# A minibinder against a bacterial carboxymuconolactone decarboxylase-like protein

The target was a bacterial carboxymuconolactone decarboxylase-like domain-containing protein.

Target sequence: MNKKIEEMVALGAAYALHCRPCMEYHKQQALEAGLTQEEMQAAIGVAEAVREGAGRKNKSFAEDLFGSLKAEGCCPAGSACCP

Starting binder: SSEEEAKKIIAKLEDLAYKGFAAAAKFAKKLAESDEDSDDLIDKAMKGWNILVGSAALIKLVEEEGDVKKAKKGYKKLQKMYDEIIASS

All structures and mutation effects described here were computed, and none was measured in an experiment.

## The face formed by binder helices 1 and 2

Round 1 combined A25Y, D37W and V53W and was computed to be strongly unfavorable against the starting design. Binder Ala25 had only grazed target Ala42 and Val46, Asp37 had formed a salt bridge with target Arg56, and Val53 had rested on target Val9. The variant could not be placed reliably on the target. Three large rings may have crowded the interface, though none could be blamed individually.

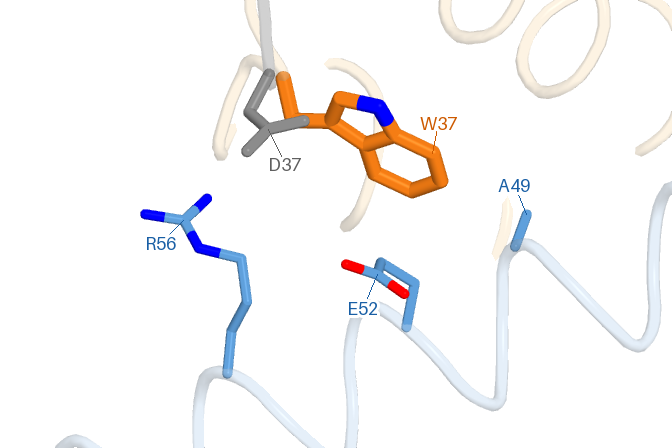
D37W near target Ala49, Glu52 and Arg56, with the old side chain in gray, the new one in orange and target residues in blue. Here and below, any dashes link polar atoms that lie close in one sampled model; the text goes by what most predictions agree on, which may be fewer bonds.

Round 2 made E14K, Y18L and I59Y in the starting design and came out far behind in the prediction. Binder Tyr18 had hydrogen-bonded to target Asn2 and covered Lys4, Ile5 and Met8, while binder Glu14 and Ile59 had touched target Ile5 and Met1, respectively. No dependable binding mode emerged, and losing the broad ring at position 18 was one plausible cause.

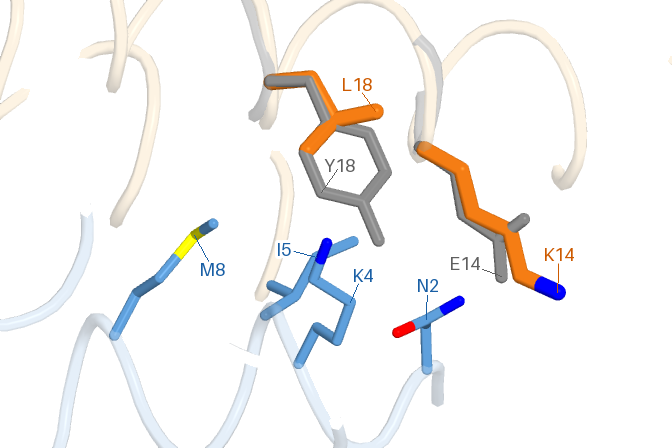
Y18L and E14K, laid onto the earlier design's pose, beside target Asn2, Lys4, Ile5 and Met8.

In round 3, L31F with A56R was predicted to be severely damaging. Binder Leu31 had sat against target Ala49, and binder Ala56 against target Met1. Both replacements needed more room, and arginine brought a charge to a nonpolar contact, which might explain why the binder's position became uncertain.

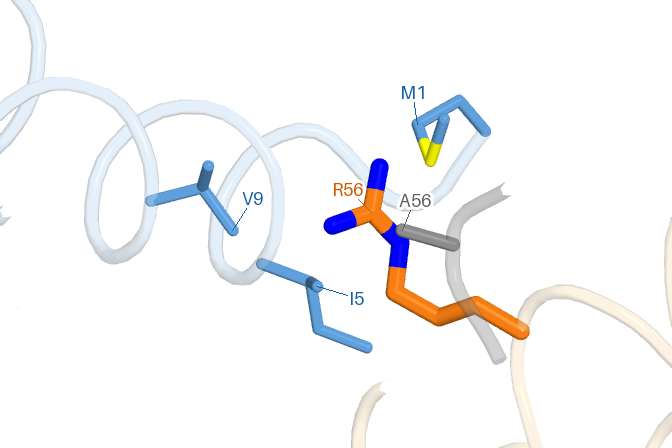
A56R with target Met1, Ile5 and Val9.

## Around target Glu52 and Arg56

Round 4 paired E14S with I42T and came out behind the starting design in the prediction. Binder Ile42, on helix 2, had lain across target Glu52, Gly53 and Arg56. Threonine offered less nonpolar surface there, and serine probably had too little reach to replace Glu14 against target Ile5. The modelled complex was too uncertain to confirm either idea.

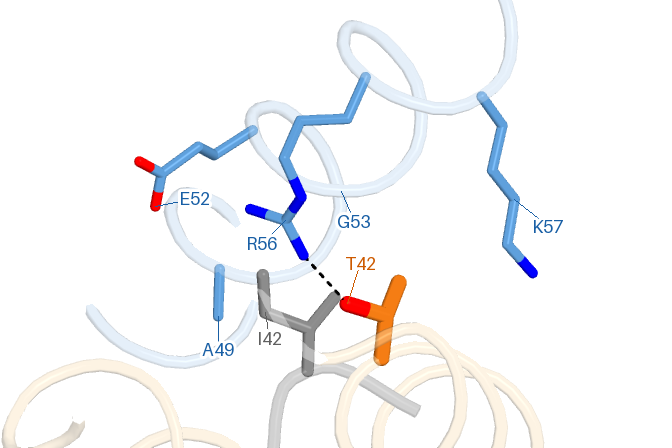
I42T among target Ala49, Glu52, Gly53, Arg56 and Lys57.

The round 5 variant, carrying Y18K, D37F and D39E, was expected to be a weaker binder. Binder Asp37 and Asp39 had both paired with target Arg56. One charge was now removed and the other put on a longer side chain, while lysine replaced the ring over target Ile5 and Met8. Without a trustworthy pose, the new contacts were unknown.

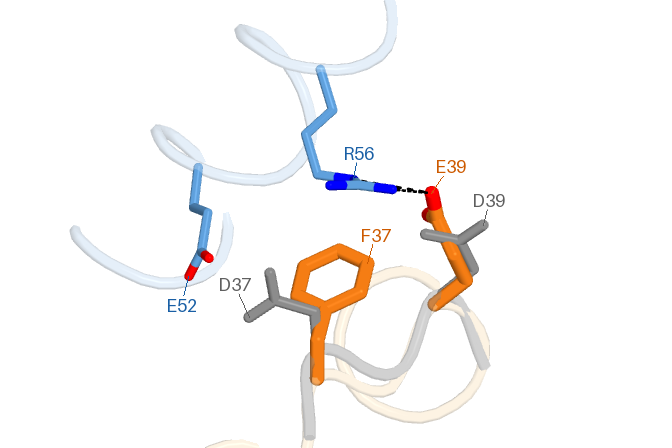
D37F and D39E next to target Glu52 and Arg56.

Round 6 introduced D37S, K47D and Y75F and was computed to be favorable, becoming the best design so far. In the binder's loop, Asp37 had paired with target Arg56 but also sat close to the like charge of target Glu52. Ser37 hydrogen-bonded to Arg56 instead, plausibly keeping a polar link without the repulsion. Binder positions 47 and 75 made no lasting target contact before or after, though they could have contributed indirectly.

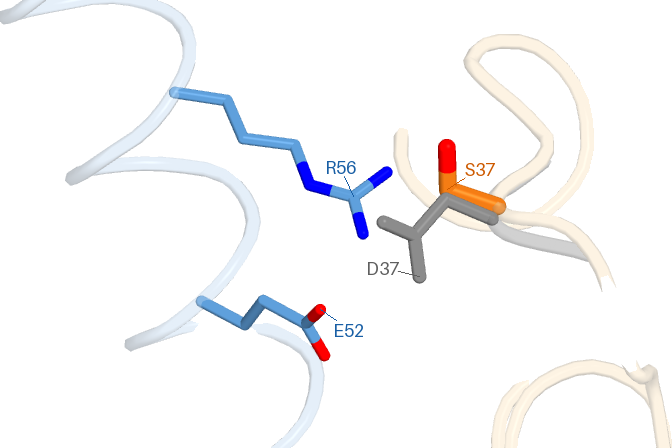
D37S next to target Glu52 and Arg56.

## Along the target's N-terminal helix

Round 7 added A17I, A24L and L52I to that design and was predicted to be highly damaging. The original binder residues had touched target Ile5, Val46 and Val9, respectively. The variant had no well-defined placement. Alanines in direct contact usually mean that helices approach closely, so larger side chains may have pushed the partners apart.

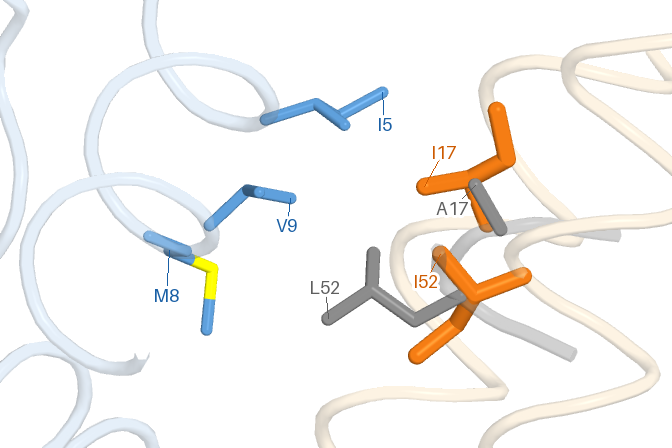
L52I and A17I with target Ile5, Met8 and Val9.

In round 8, Y18F and S89Q came out ahead in the prediction, and both were carried forward. Binder Phe18 gave up the tyrosine's hydrogen bond to target Asn2 but lay against Asn2, Lys4, Ile5 and Met8. Binder Leu52 also gained a contact with target Met8. Position 89 had no persistent target contact in either form, so the ring's fit seemed the likelier explanation, although Y18F was not tested alone.

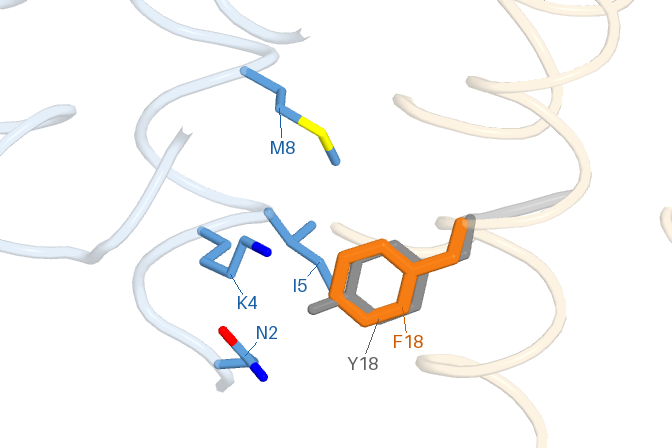
Y18F beside target Asn2, Lys4, Ile5 and Met8.

Round 9 brought F18L, E33S and the reversion D47K, and was computed to be unfavorable against the best design so far. Binder Leu18 still reached target Ile5 and Met8 but lost Asn2 and Lys4. Binder positions 33 and 47 held no steady contacts. This suggested that an aliphatic side chain covered the patch less well than a ring, with the caveat that two other mutations came along.

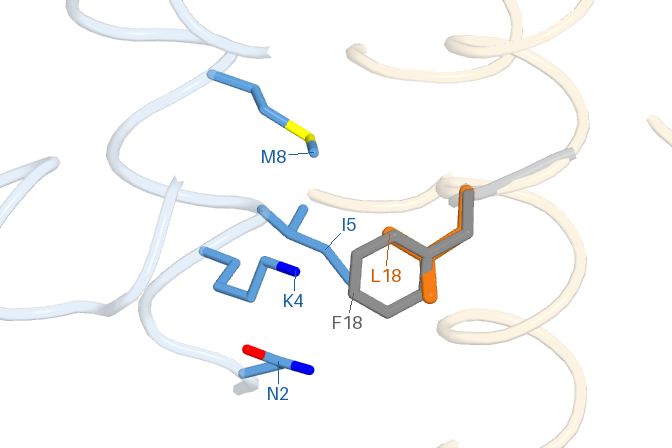
F18L beside target Asn2, Lys4, Ile5 and Met8.

With F18M, W49V and I59L, the round 10 variant was expected to be a much weaker binder. Binder Trp49 had spanned two target helices, touching Val9 and Gly12 on one and Val46 and Val50 on the other. Valine could hardly have filled that space. The ring at position 18 was also gone and the side chain against target Met1 reshaped, and no reliable complex was obtained.

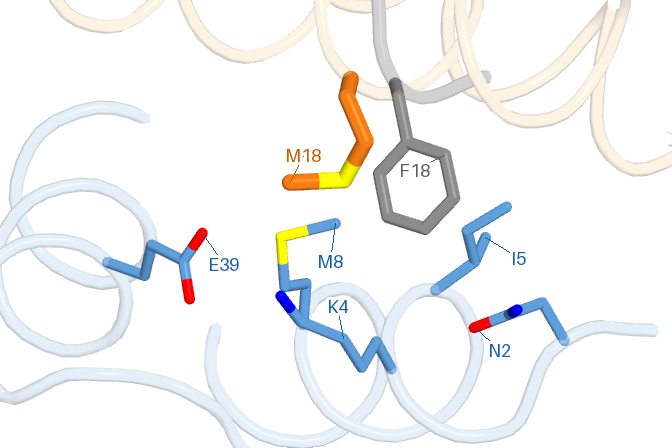
F18M with target Asn2, Lys4, Ile5, Met8 and Glu39.

Round 11 tried A17T, D39V and I59V, which fell far behind in the prediction. Threonine put a branched, polar group where binder Ala17 had met target Ile5. Binder Val39 could not form the salt bridge to target Arg56, and Val59 offered less surface to target Met1. Any of these might have mattered, but the binding geometry was unresolved.

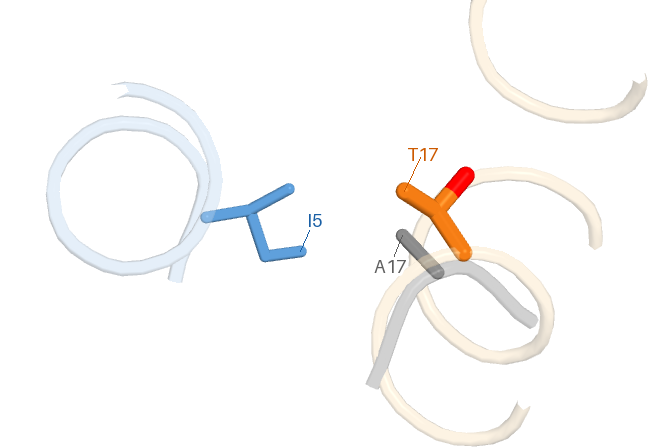
A17T beside target Ile5.

## Beyond the contact surface

In round 12, E4D, F27H and K73A were predicted to be advantageous, giving a new best design so far. Binder positions 4 and 27 lay on helix 1 and position 73 on helix 3, and none engaged the target consistently before or after. The contacts did not explain the gain.

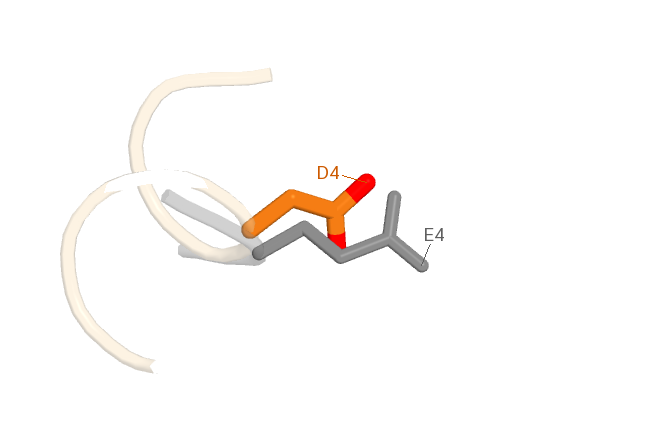
E4D on the binder, with no target residue close enough to be drawn.

Round 13 made L13N and E65D with the reversion A73K, and the set was computed to be unfavorable. These binder positions also lacked stable target contacts, so the interface offered no explanation. Asparagine is a poorer helix former than leucine and may have unsettled helix 1, but that was conjecture.

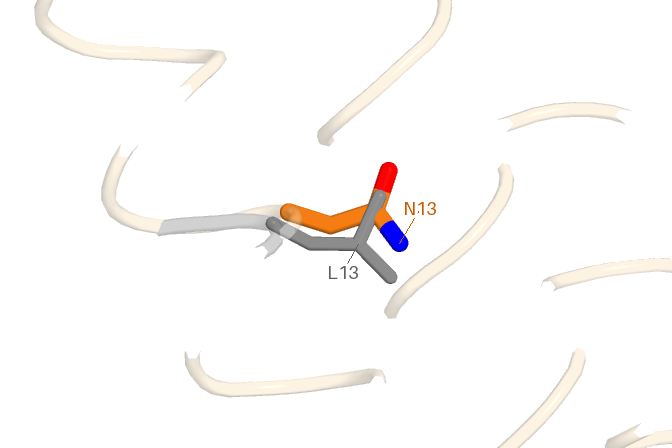
L13N on the binder, with no target residue near enough to show.

## From target Ala49 across to Met1

Round 14 applied A28L, L31A and E63D to the round 12 design and was predicted to be severely damaging. Binder Ala28 had met target Val46, and Leu31 had met target Ala49, so exchanging small and large side chains probably spoiled the fit. Binder Glu63 had hydrogen-bonded to the backbone of target Met1, a harder reach for aspartate. The variant's own contacts could not be assigned.

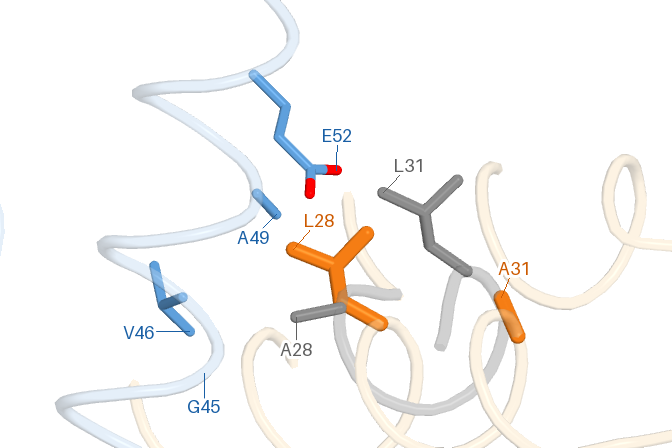
A28L and L31A opposite target Gly45, Val46, Ala49 and Glu52.

F18V, F21V and E63F, in round 15, came out far behind in the prediction. Binder Phe21 had linked target Met8 with Ala42 and Ala43, next to the patch under binder Phe18. Two valines presumably left much of this surface uncovered, and phenylalanine at position 63 had no side-chain group to hydrogen-bond with target Met1. No convincing pose remained.

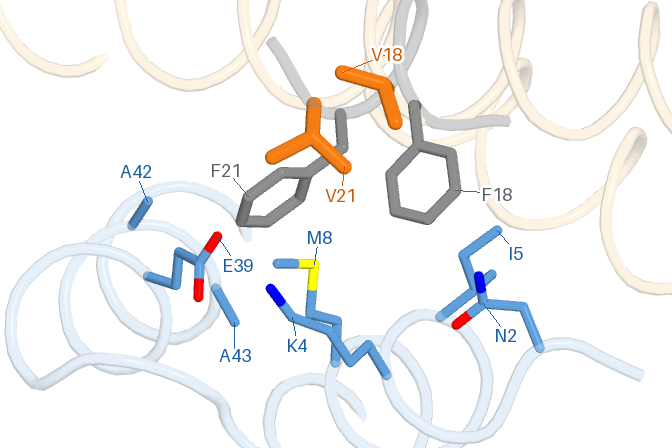
F21V and F18V with target Asn2, Lys4, Ile5, Met8, Glu39, Ala42 and Ala43.

Round 16 combined F21L and A28R and was computed to be strongly unfavorable. The binder's leucine stayed hydrophobic but lacked the flat ring that had met target Met8, Ala42 and Ala43. Arginine put a long, charged side chain where alanine had touched target Val46. Either could have been responsible, and the model was too uncertain to tell.

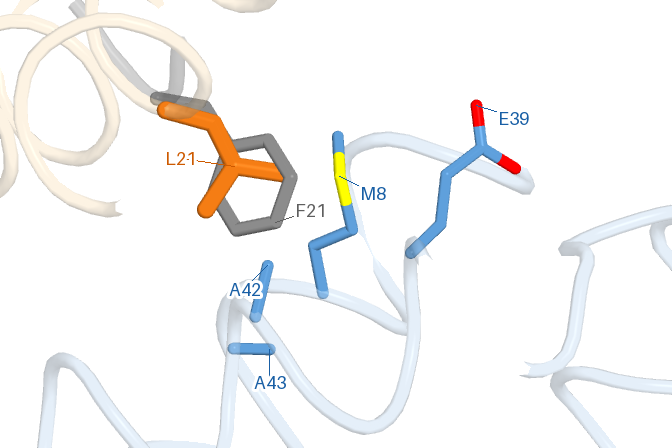
F21L near target Met8, Glu39, Ala42 and Ala43.

The round 17 variant, with F18M, A24W and A56L, was expected to be a far weaker binder. It lost the ring over target Ile5 and Met8 and enlarged the binder alanines that had faced target Val46 and Met1. It could not be positioned with confidence, as with the earlier variants that enlarged either alanine, which hinted at limited room.

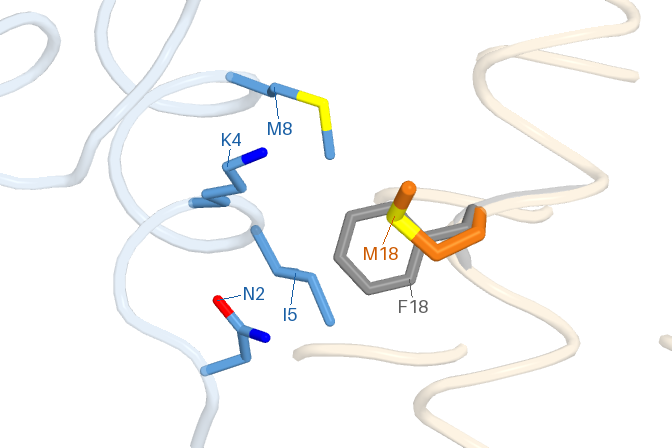
F18M, laid onto the earlier design's pose, beside target Asn2, Lys4, Ile5 and Met8.

In round 18, D39L and E63D were predicted to be highly damaging. Binder Leu39 still leaned on target Arg56, but the salt bridge was gone. Binder Asp63 only brushed target Met1, losing the backbone hydrogen bond and close contact that glutamate had made. Polar anchors at opposite ends of the interface were lost together, which probably accounted for the drop, although their shares could not be separated.

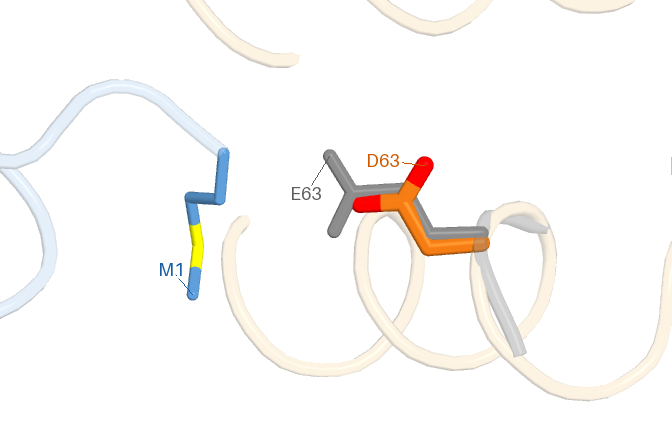
E63D beside target Met1.

## The interface as a whole

The best design overall came from round 12 and carried E4D, Y18F, F27H, D37S, K47D, K73A, Y75F and S89Q. It came out far ahead of the start in the prediction, with a confidently modelled interface.

Final binder: SSEDEAKKIIAKLEDLAFKGFAAAAKHAKKLAESDESSDDLIDKAMDGWNILVGSAALIKLVEEEGDVKKAKAGFKKLQKMYDEIIASQ

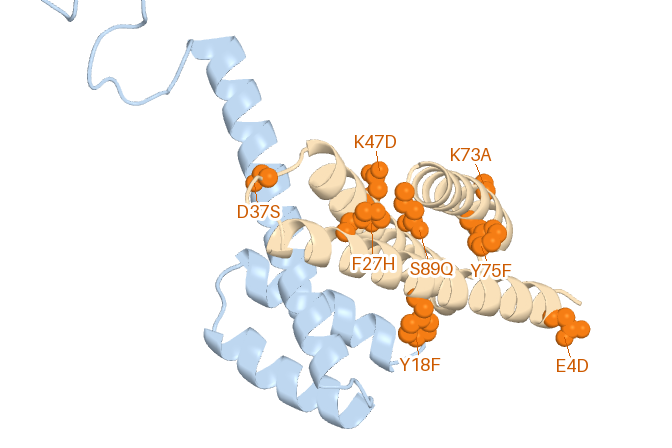
The whole final complex, with the target in pale blue, the binder in pale orange and side chains that differ from the start as orange spheres.

In this model, binder Ser37 hydrogen-bonded to both target Glu52 and Arg56. Some unmutated residues also showed polar contacts absent at the start. Binder Glu14 bonded to the backbone of target Asn2, and binder Asp43 and Lys60 formed salt bridges with target Lys57 and Glu6, respectively.

The predictions favored a binder that covered the target's nonpolar helical surface with aromatic rings: Phe18 over target Ile5 and Met8, Phe21 between target Met8 and Ala42, and Trp49 between target Val9 and Val46. Around these they favored keeping alanine at binder positions 17, 24, 28 and 56, and aliphatic side chains at 31, 42, 52, 53 and 59. At the edges they preferred a small, neutral hydrogen-bonding residue at binder position 37, aspartate at 39 for target Arg56, and glutamate at 63 to reach the backbone of target Met1.

Because the mutations came in groups, these preferences remained inferences. The predictions went against combinations that shrank the aromatic side chains, enlarged the contacting alanines, put a bulky ring at position 37, or removed the polar anchors at 39 and 63.